# Residue Swaps in a Minibinder for a ROK Family Domain Protein

The surface this binder covers has two characters. One part is helical and largely nonpolar, lined by Y6, L58, A59, W61, A62, I63, G66, I67, T70, L73 and I74, with polar Q9, Q10 and Q13 nearby. The other is a strand, R78 to G82, whose backbone can pair with a strand from a partner. Loop residues P76, Q77 and G83 border it. The target is a ROK family domain protein from Oscillatoriaceae, and the sequence shown may be one domain of it.

Target sequence: MASGPYIAQQVRQSLTEQSQQGEIIRNLVNHQLDNITAQIVSQAANEGDELCQNAIKLAGWAIGVGIGNTANLINPQRFILGGGVTKAGDLFWHQVRQISRQTALPEVDFEIVPAQLGDEAPLWGAVALAETALEN

The binder is an 84-residue minibinder. Its helix 1 and helix 2 lie against the helical part, and its strand 2 pairs with the target strand. Each variant below carries several swaps, made together on the best design so far, called the baseline.

Starting binder, the first baseline: EEEEEEEEELEEIFEIFQEFFRDLLEDALKEFEDNGGKAPPIFFPENGEPPLAIRKKGGEREVVIDADPFFAELAPRLLEFRNR

Backbone model:
Amino acid sequence: MASGPYIAQQVRQSLTEQSQQGEIIRNLVNHQLDNITAQIVSQAANEGDELCQNAIKLAGWAIGVGIGNTANLINPQRFILGGGVTKAGDLFWHQVRQISRQTALPEVDFEIVPAQLGDEAPLWGAVALAETALEN
Amino acid sequence: EEEEEEEEELEEIFEIFQEFFRDLLEDALKEFEDNGGKAPPIFFPENGEPPLAIRKKGGEREVVIDADPFFAELAPRLLEFRNR
């Protein structure tokens, strides 16, 4: 499931552990938790689902820490974020930008933008190469 | 006391994460510079998936991140500390 991001897995696990929470997202997927996607998590969060809101904040926090540390080491002009979790809306992007700025040194400056079609080609090529090597 | 102990544990976890992650990024940056702006895929050693790559576009250095595996690698380590 290439579009089954970790955020969906974390929400699924939380719903299993806390059967009295996540009523909005449970209804959105007709109680079929395997159908949860990052987009559905975002939709539920926008409708007020606190479990989904917290999952999005966690994702933004972790990614923000990673980006800030990367910025301190590489000092790139721009980060280009792809993946299903990037479709989690303004809460996700605000968290990523806030946390990455807090983590990075004051003198390090960078942009963070969403990926466009084709921007992920370097990652796709690297994944394909790694898979070929493992099969050999 | 409890707050001080928790904060100290967070700092230790971040230091370990930063050194591990820093080593991977420094290797990638060195390869990027040595190969005229082409870097090898960056792998987290334990799963082999490359959550980010470095490229040069218009004279600028850019980092492309697949946020899904990036989050998947970072979150367990960070959550282990936060949930203590």

All structures and effects here come from computation on the modelled interface; nothing was measured in the laboratory.

1. Engineered into the baseline, the L52M, F71I and L79R swaps are predicted to loosen binding to the target, so the baseline stays as it was. On helix 2, binder F71 sits among target Y6, I7, L58, A59, A62 and I63. I71 keeps Y6, A59 and I63 and adds V85, but loses the rest. R79, also on helix 2, gives up L58 for hydrogen bonds to Q10 and Q13. On strand 1, residue 52 has only slight contact either way, with L123 before and T70 after. A likely reason is that isoleucine fills this nonpolar pocket less fully than the larger, aromatic phenylalanine, though the trio cannot prove it.

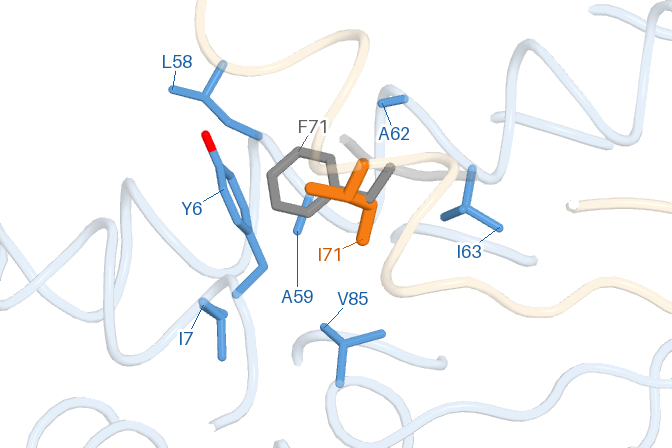
Close-up of F71I, with the old side chain gray, the new one orange and target residues Y6, L58, A59, A62, I63 and V85 blue. Only one of the repeated predictions is pictured each time, with dashes for its possible hydrogen bonds; the text counts only contacts that most of the models share.

2. Next is the baseline carrying F14L, R22L and V63I, which is predicted to match it in binding the target; the swaps are not carried forward. V63, on binder strand 2, touches target I74, P76 and F79, while its backbone pairs with R78 and I80. I63 keeps all of this. On helix 1, L22 still meets L73, as R22 did, and L14 finds only a slight contact with N69 where F14 had nothing lasting. The even result probably reflects how alike valine and isoleucine are: both nonpolar, differing by one carbon.

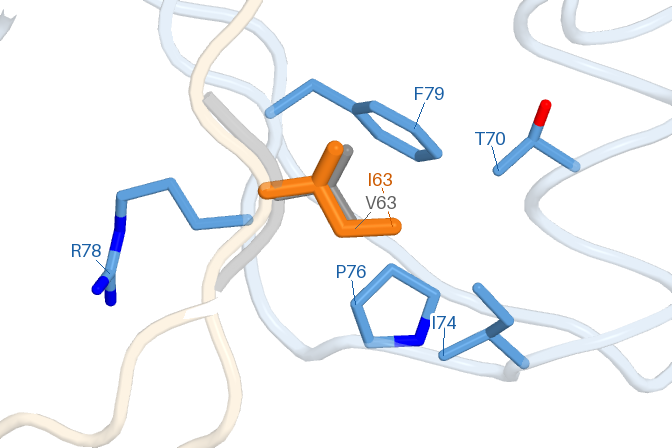
Close-up of V63I beside target residues I74, P76, R78 and F79.

3. The trio F17Y, V63F and L74T is worth a look, because it is predicted to impair binding to the target. The baseline is kept. F63 holds the old contacts of V63 and adds target T70, and Y17 on helix 1 touches V65, G66 and N69 more firmly than F17 did. Against that, T74 on helix 2 has only a weak hold on A62, and three neighbors lose contacts: L25 with L73, I54 with I74, and R61 with P76. Perhaps the bulk of F63 crowds those neighbors, but the other two swaps could contribute.

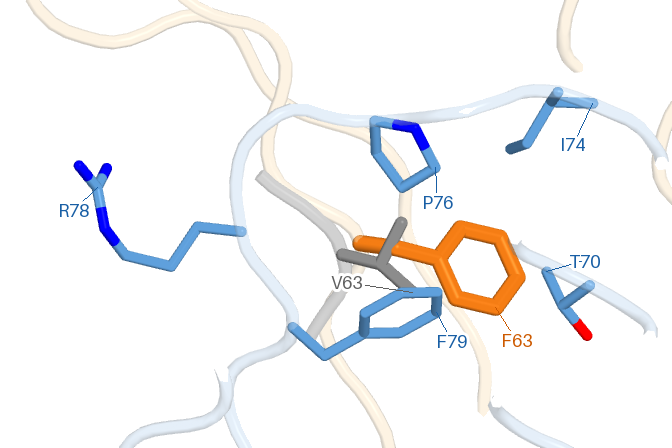
Close-up of V63F beside target residues T70, I74, P76 and F79.

4. Bearing the E60K, D68A and L78H substitutions, the binder is predicted to bind the target less strongly, and the baseline does not change. On strand 2, E60 makes a salt bridge with target R78; K60 keeps only the neighboring Q77. At the start of helix 2, the D68 side chain hydrogen-bonds to the backbone of G84 and V85, and A68 cannot. Farther along, L78 rests on W61 and A62, whereas H78 has slight contact with Q10 and L58. The whole pose also shifts. One plausible cost is charge: lysine places a positive group near positive R78.

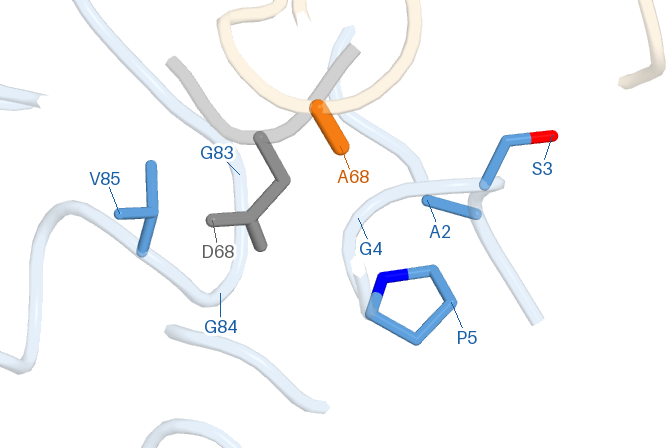
Close-up of D68A beside target residues S3, P5, G83, G84 and V85.

5. Engineered into the baseline, the Q18N, R22M and D66L swaps are expected to loosen binding to the target, so none is kept. On helix 1, N18 gains a hydrogen bond to target N69, while M22 holds L73 more weakly than R22 did. On strand 2, residue 66 has only light contacts, with G82, G83 and L123 as aspartate and with G82 and A121 as leucine. The pose shifts: F17 gains A62 and F21 gains G66, but I65 loses F79, F70 loses G66 and F71 loses I7. These mixed changes do not clearly explain the result.

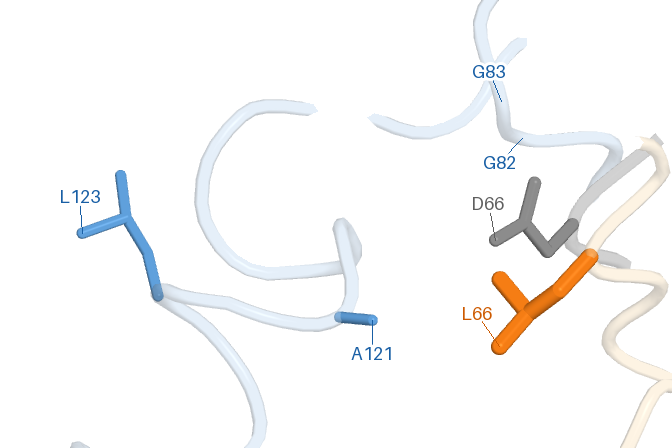
Close-up of D66L beside target residues G82, G83, A121 and L123.

6. Next is the baseline carrying F14V, L25I and L78R, which is predicted to underperform it in binding the target. The baseline remains. I25, on helix 1, touches target T70 and L73 just as L25 did, and V14 gains W61 and V65. On helix 2, R78 leaves W61 and A62 for L58. With a shifted pose, F21 gains G66, but F70 loses it and R82 loses W61. A reasonable inference is that charged arginine suits this nonpolar patch less well than leucine.

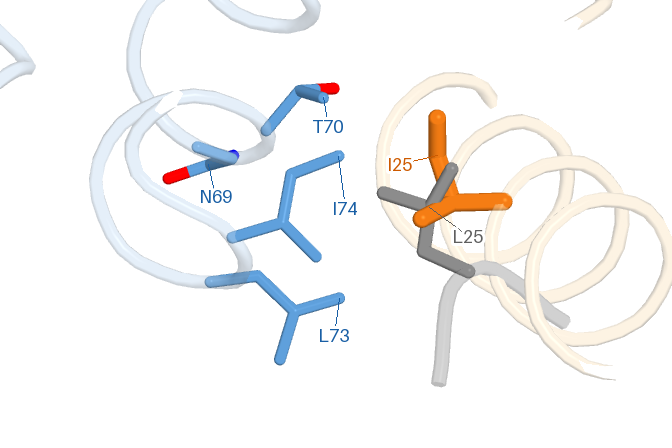
Close-up of L25I beside target residues T70, L73 and I74.

7. The trio E62M, V64P and L79D is worth a look, because it is predicted to impair binding to the target severely. The baseline stands. Before the swaps, E62 on strand 2 makes a salt bridge with target R78 and touches I80, V64 beside it meets I80 and L123, and L79 on helix 2 meets L58. Afterward the model is too uncertain to give trustworthy contacts. Proline often disrupts strands because it lacks a backbone N–H, which may contribute here, but no single swap can be blamed.

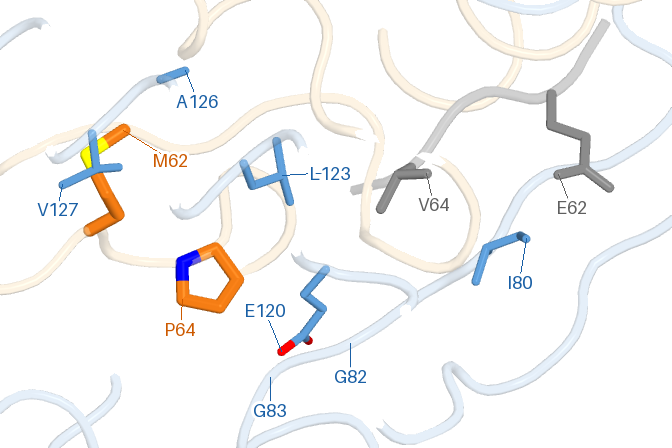
Close-up of V64P and E62M, laid onto the earlier design's pose, near target residues I80, G82 and L123.

8. Bearing the F17L, E60S and R61H substitutions, the binder is predicted to bind the target less strongly; the baseline is unchanged. S60 has only slight contact with target N75, P76 and Q77, and the salt bridge of E60 with R78 is gone. Next to it on strand 2, H61 keeps P76 and the backbone pairing with Q77, but loses I74 and the side-chain hydrogen bond to its backbone. L17 on helix 1 holds V65, and F21 gains G66. Losing the negative charge opposite R78 is a likely part of the cost.

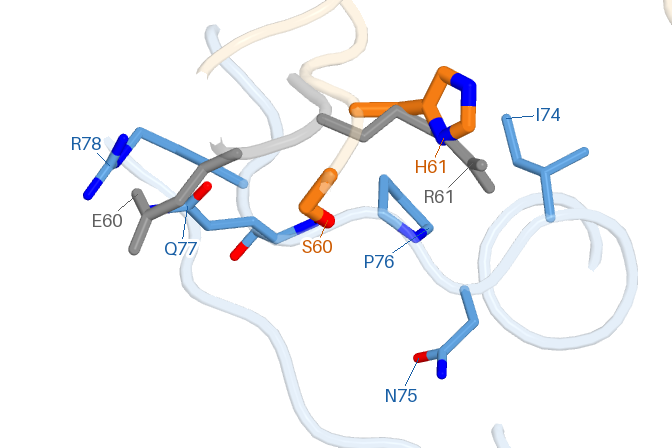
Close-up of R61H and E60S beside target residues I74, P76, Q77 and R78.

9. Engineered into the baseline, the L25R, D66L and L74W swaps are predicted to loosen binding to the target, and the baseline is retained. L25, on helix 1, touches target T70 and L73; R25 has no lasting contact. W74 on helix 2 likewise loses A62. L66 does better locally, meeting E120 and L123, and in the shifted pose R61 gains a hydrogen bond to the backbone of N75 and backbone pairing with R78. Those gains evidently do not compensate in the model. Arginine's charge may fit poorly beside nonpolar L73.

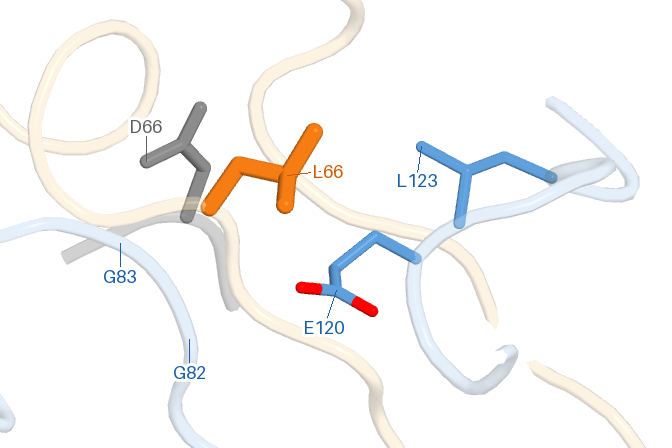
Close-up of D66L beside target residues G82, G83, E120 and L123.

10. Next is the baseline carrying R61L, V63I and L78I, which is predicted to underperform it in binding the target, so it is set aside. L61 keeps target I74, P76 and the backbone pairing with Q77, but loses the side-chain hydrogen bond to the backbone of I74. I63 keeps its backbone pairing yet loses I74. I78 moves from W61 and A62 to L58. The pose shifts, giving F14 contact with W61 and V65 and F17 contact with A62, while I54, F70 and F71 each lose a contact. The contacts do not show which change matters most.

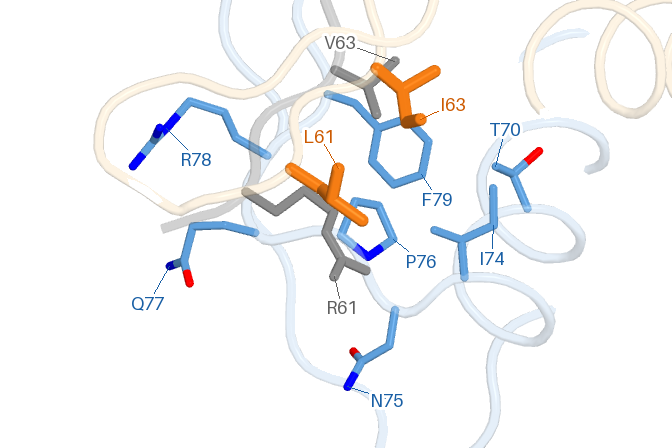
Close-up of V63I and R61L beside target residues I74, P76, Q77 and F79.

11. The trio V63D, D66N and R82W is worth a look, because it is predicted to impair binding to the target by a large margin. The baseline holds. V63 lies against target I74, P76 and F79, D66 has slight contacts with G82, G83 and L123, and R82 on helix 2 rests on W61. The variant's modelled pose is not reliable enough to read new contacts. D63 would put a negative charge in a nonpolar setting, a plausible source of trouble, though the other swaps cannot be excluded.

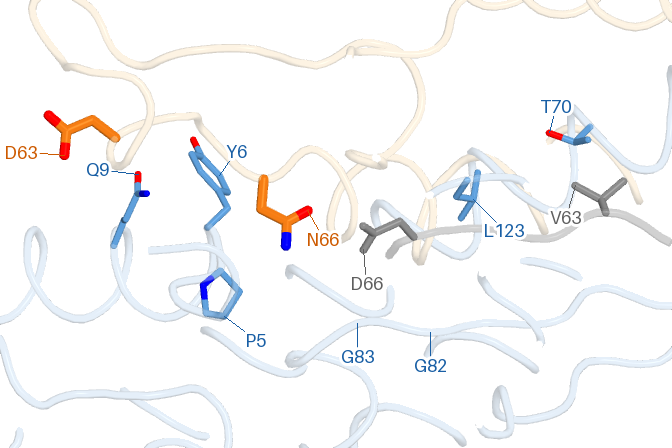
Close-up of V63D and D66N, laid onto the earlier design's pose, near target residues T70, G82, G83 and L123.

12. Bearing the L25A, A67L and A75E substitutions, the binder is predicted to bind the target more strongly. All three swaps are carried forward in a new baseline. At the start of helix 2, A67 offers only backbone pairing with target G82; L67 keeps that and reaches I63, L81 and V85. E75 trades Y6 for Q9, and A25 keeps T70 but drops L73. In the shifted pose F14 gains L58 and A62, and F17 gains A62, while D68 loses its hydrogen bond to the backbone of V85. The larger nonpolar side chain of L67 is a likely contributor, not a proven one.

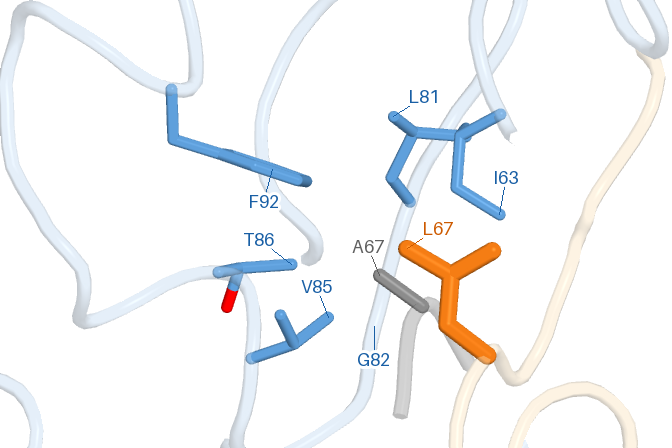
Close-up of A67L beside target residues I63, L81, G82 and V85.

13. Engineered into the new baseline, the E26V, V63W and I65F swaps are predicted to loosen binding to the target greatly, so that baseline stays. V63 and I65 sit on strand 2, where both pair through their backbones with the target strand; V63 also touches I74, P76 and F79, and I65 touches F79 and L81. E26 on helix 1 meets L73. No dependable arrangement emerges for the variant. Two large aromatic side chains may be too bulky for this closely paired strand.

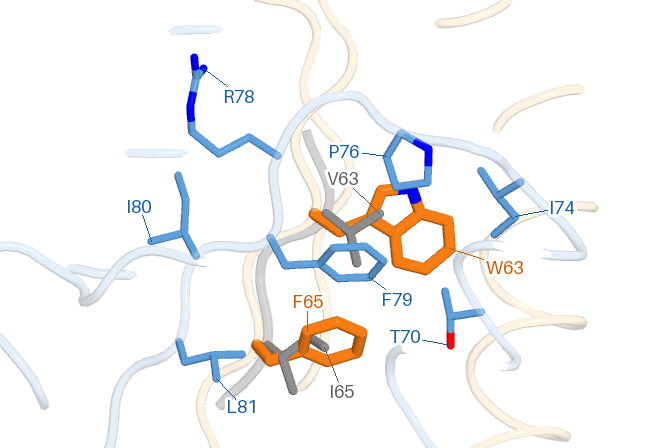
Close-up of V63W and I65F beside target residues I74, P76, F79 and L81.

14. Next is the baseline carrying I42N, P50K and D66A, which is predicted to match it in binding the target; the swaps are not adopted. In the loops, N42 loses target L129 and K50 loses W124, including a hydrogen bond from the binder's backbone. A66 keeps slight contact with G82 and W124. The pose shifts, and F14 swaps L58 for V65 while R82 gains a hydrogen bond to Q13. E49 and V64 each lose a contact. Perhaps the gains on the helices offset the losses around the loops.

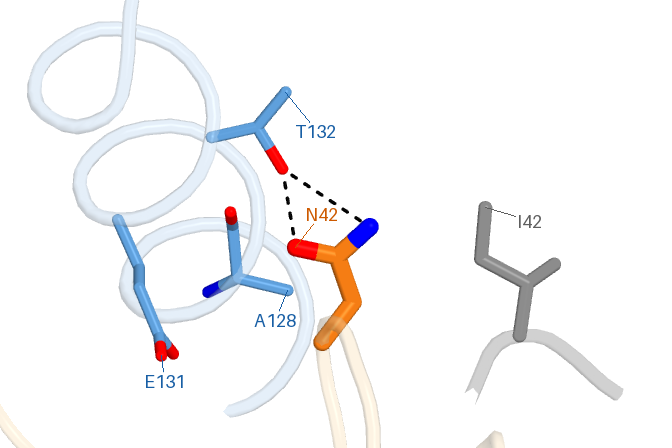
Close-up of I42N, with the old binder laid onto the new pose, near target residues A128, E131 and T132.

15. The trio F17Y, V64E and E75D is worth a look, because it is predicted to impair binding to the target. The baseline is kept. On strand 2, E64 retains target I80 and W124 but loses L123. Y17 has a weaker hold on A62 than F17 and loses I63, and D75 gives up Q9 for slight contact with Y6 and Q10. After a shift in pose, F14, E49 and P50 also lose contacts. A charged side chain at 64 probably suits nonpolar I80 and L123 less well than valine.

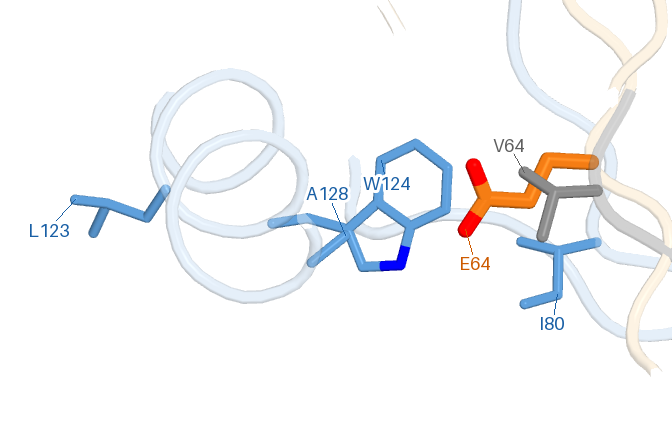
Close-up of V64E beside target residues I80, L123 and W124.

16. Bearing the L52F, V64A and I65L substitutions, the binder is predicted to bind the target less strongly, and the baseline does not change. F52, on strand 1, gains target T70. On strand 2, A64 keeps L123 and W124 but loses I80, and L65 keeps L81 and its backbone pairing with I80 and G82 but loses F79. R55 gains W124 as P50 loses it. The smaller alanine probably covers less nonpolar surface than valine, one possible part of the loss.

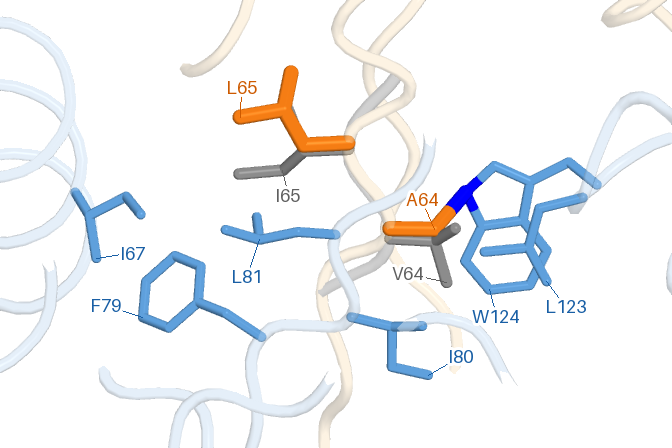
Close-up of I65L and V64A beside target residues F79, I80, L81 and L123.

17. Engineered into the baseline, the A53E, R61Y and L74Q swaps are predicted to loosen binding to the target by a wide margin; the baseline is retained. A53 on strand 1 touches target W124. R61 touches I74 and P76, hydrogen-bonds to the backbone of I74 and pairs with Q77. L74 has only slight contact with Y6. The variant's pose cannot be modelled with confidence, so its contacts explain nothing, and the blame cannot be divided among the three swaps.

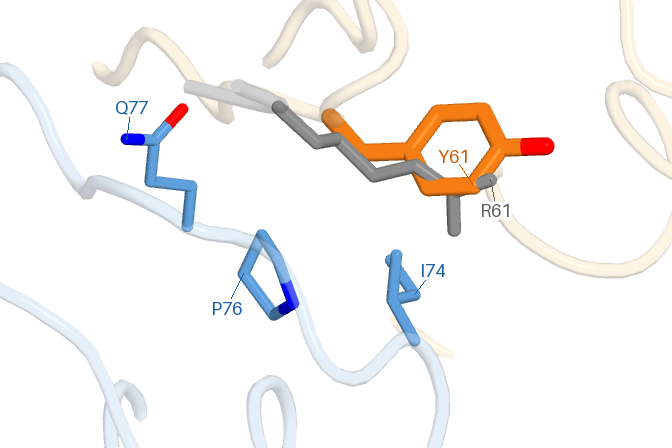
Close-up of R61Y beside target residues I74, P76 and Q77.

18. Next is the baseline carrying E6K, A53F and R61L, which is predicted to outperform it in binding the target. All three swaps are carried forward. The contacts do not readily explain this. Residue 6 on helix 1 has no lasting contact before or after, and F53 loses target W124. L61 keeps P76 and adds backbone pairing with R78 to that with Q77, but loses I74 and the side-chain hydrogen bond to its backbone. Elsewhere F21 gains I63, while P50 loses W124 and V64 loses L123. The extra backbone pairing may help, but the gain belongs to the trio.

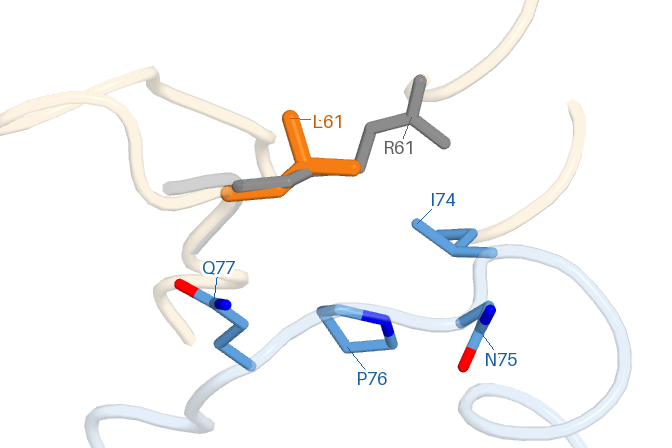
Close-up of R61L beside target residues I74, P76 and Q77.

19. The trio F17K, E19D and V63I is worth a look, because it is predicted to impair binding to the target severely. The baseline stays. K17 keeps target A62 but loses I63. Residue 19 has no lasting contact either way, and I63 keeps every contact of V63. The pose shifts: Q18 loses hydrogen bonds to the backbone of A62 and G66, and F21 loses I67, though E75 gains a hydrogen bond to Q9. Lysine's charge on a nonpolar patch is the most plausible culprit.

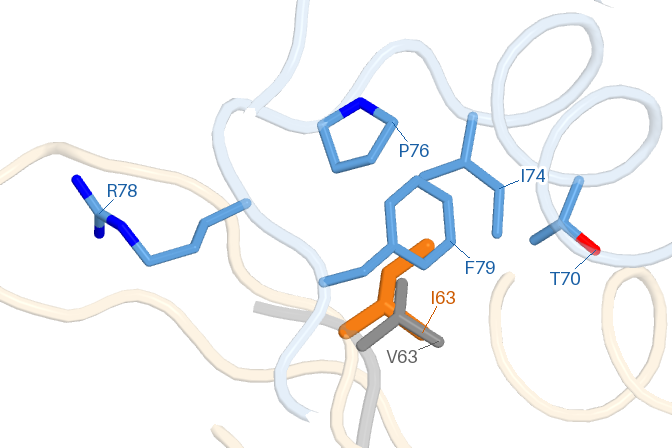
Close-up of V63I beside target residues I74, P76, R78 and F79.

The overall best is therefore the variant combining L25A, A67L and A75E with E6K, A53F and R61L. It is predicted to bind far more strongly than the starting design.

Final binder: EEEEEKEEELEEIFEIFQEFFRDLAEDALKEFEDNGGKAPPIFFPENGEPPLFIRKKGGELEVVIDLDPFFAELEPRLLEFRNR

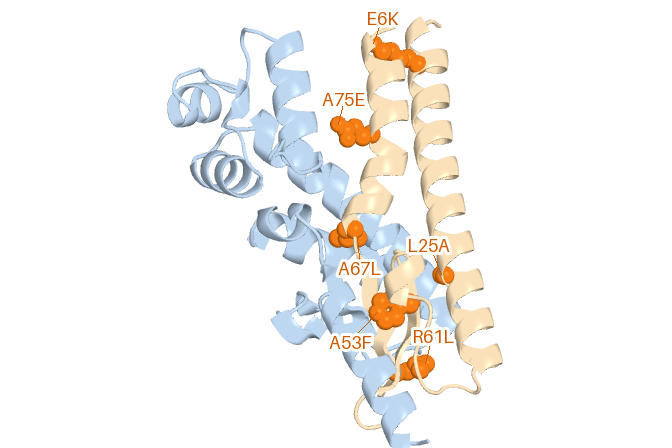
The whole final complex, with the target pale blue, the binder pale orange and the side chains that differ from the start shown as orange spheres.

What does this target want from a binder? The predictions favor a strand that pairs with R78, I80 and G82, with compact nonpolar side chains facing the target. At position 63, valine serves well and isoleucine looks equivalent in one variant, while those with phenylalanine, tryptophan or aspartate all lose. V64 and I65 are also best left alone on present evidence. Position 60 calls for a negative charge opposite R78, since the variants with lysine or serine there both fare worse.

On the helices, the predictions favor nonpolar side chains against the target's A62 and I63. F17 outlasts tyrosine, leucine and lysine, and L78 outlasts histidine, arginine and isoleucine. F71 was tested only once, and isoleucine came with a loss. Leucine at 67 looks valuable for reaching I63, L81 and V85, and D68 is worth keeping for its hydrogen bonding to the loop backbone. Polar groups belong near the rim, where E75 meets Q9 and R82 can reach Q10 and S14.

Some positions remain open. Leucine at 61 appears in one weaker and one stronger variant, so its value seems to depend on its companions. Loop positions 42 and 50 appear tolerant. The things to avoid are charge in the nonpolar patches, proline or oversized aromatics in the pairing strand, and loss of the acid facing R78. Because swaps always came in threes, these remain leanings to test one at a time.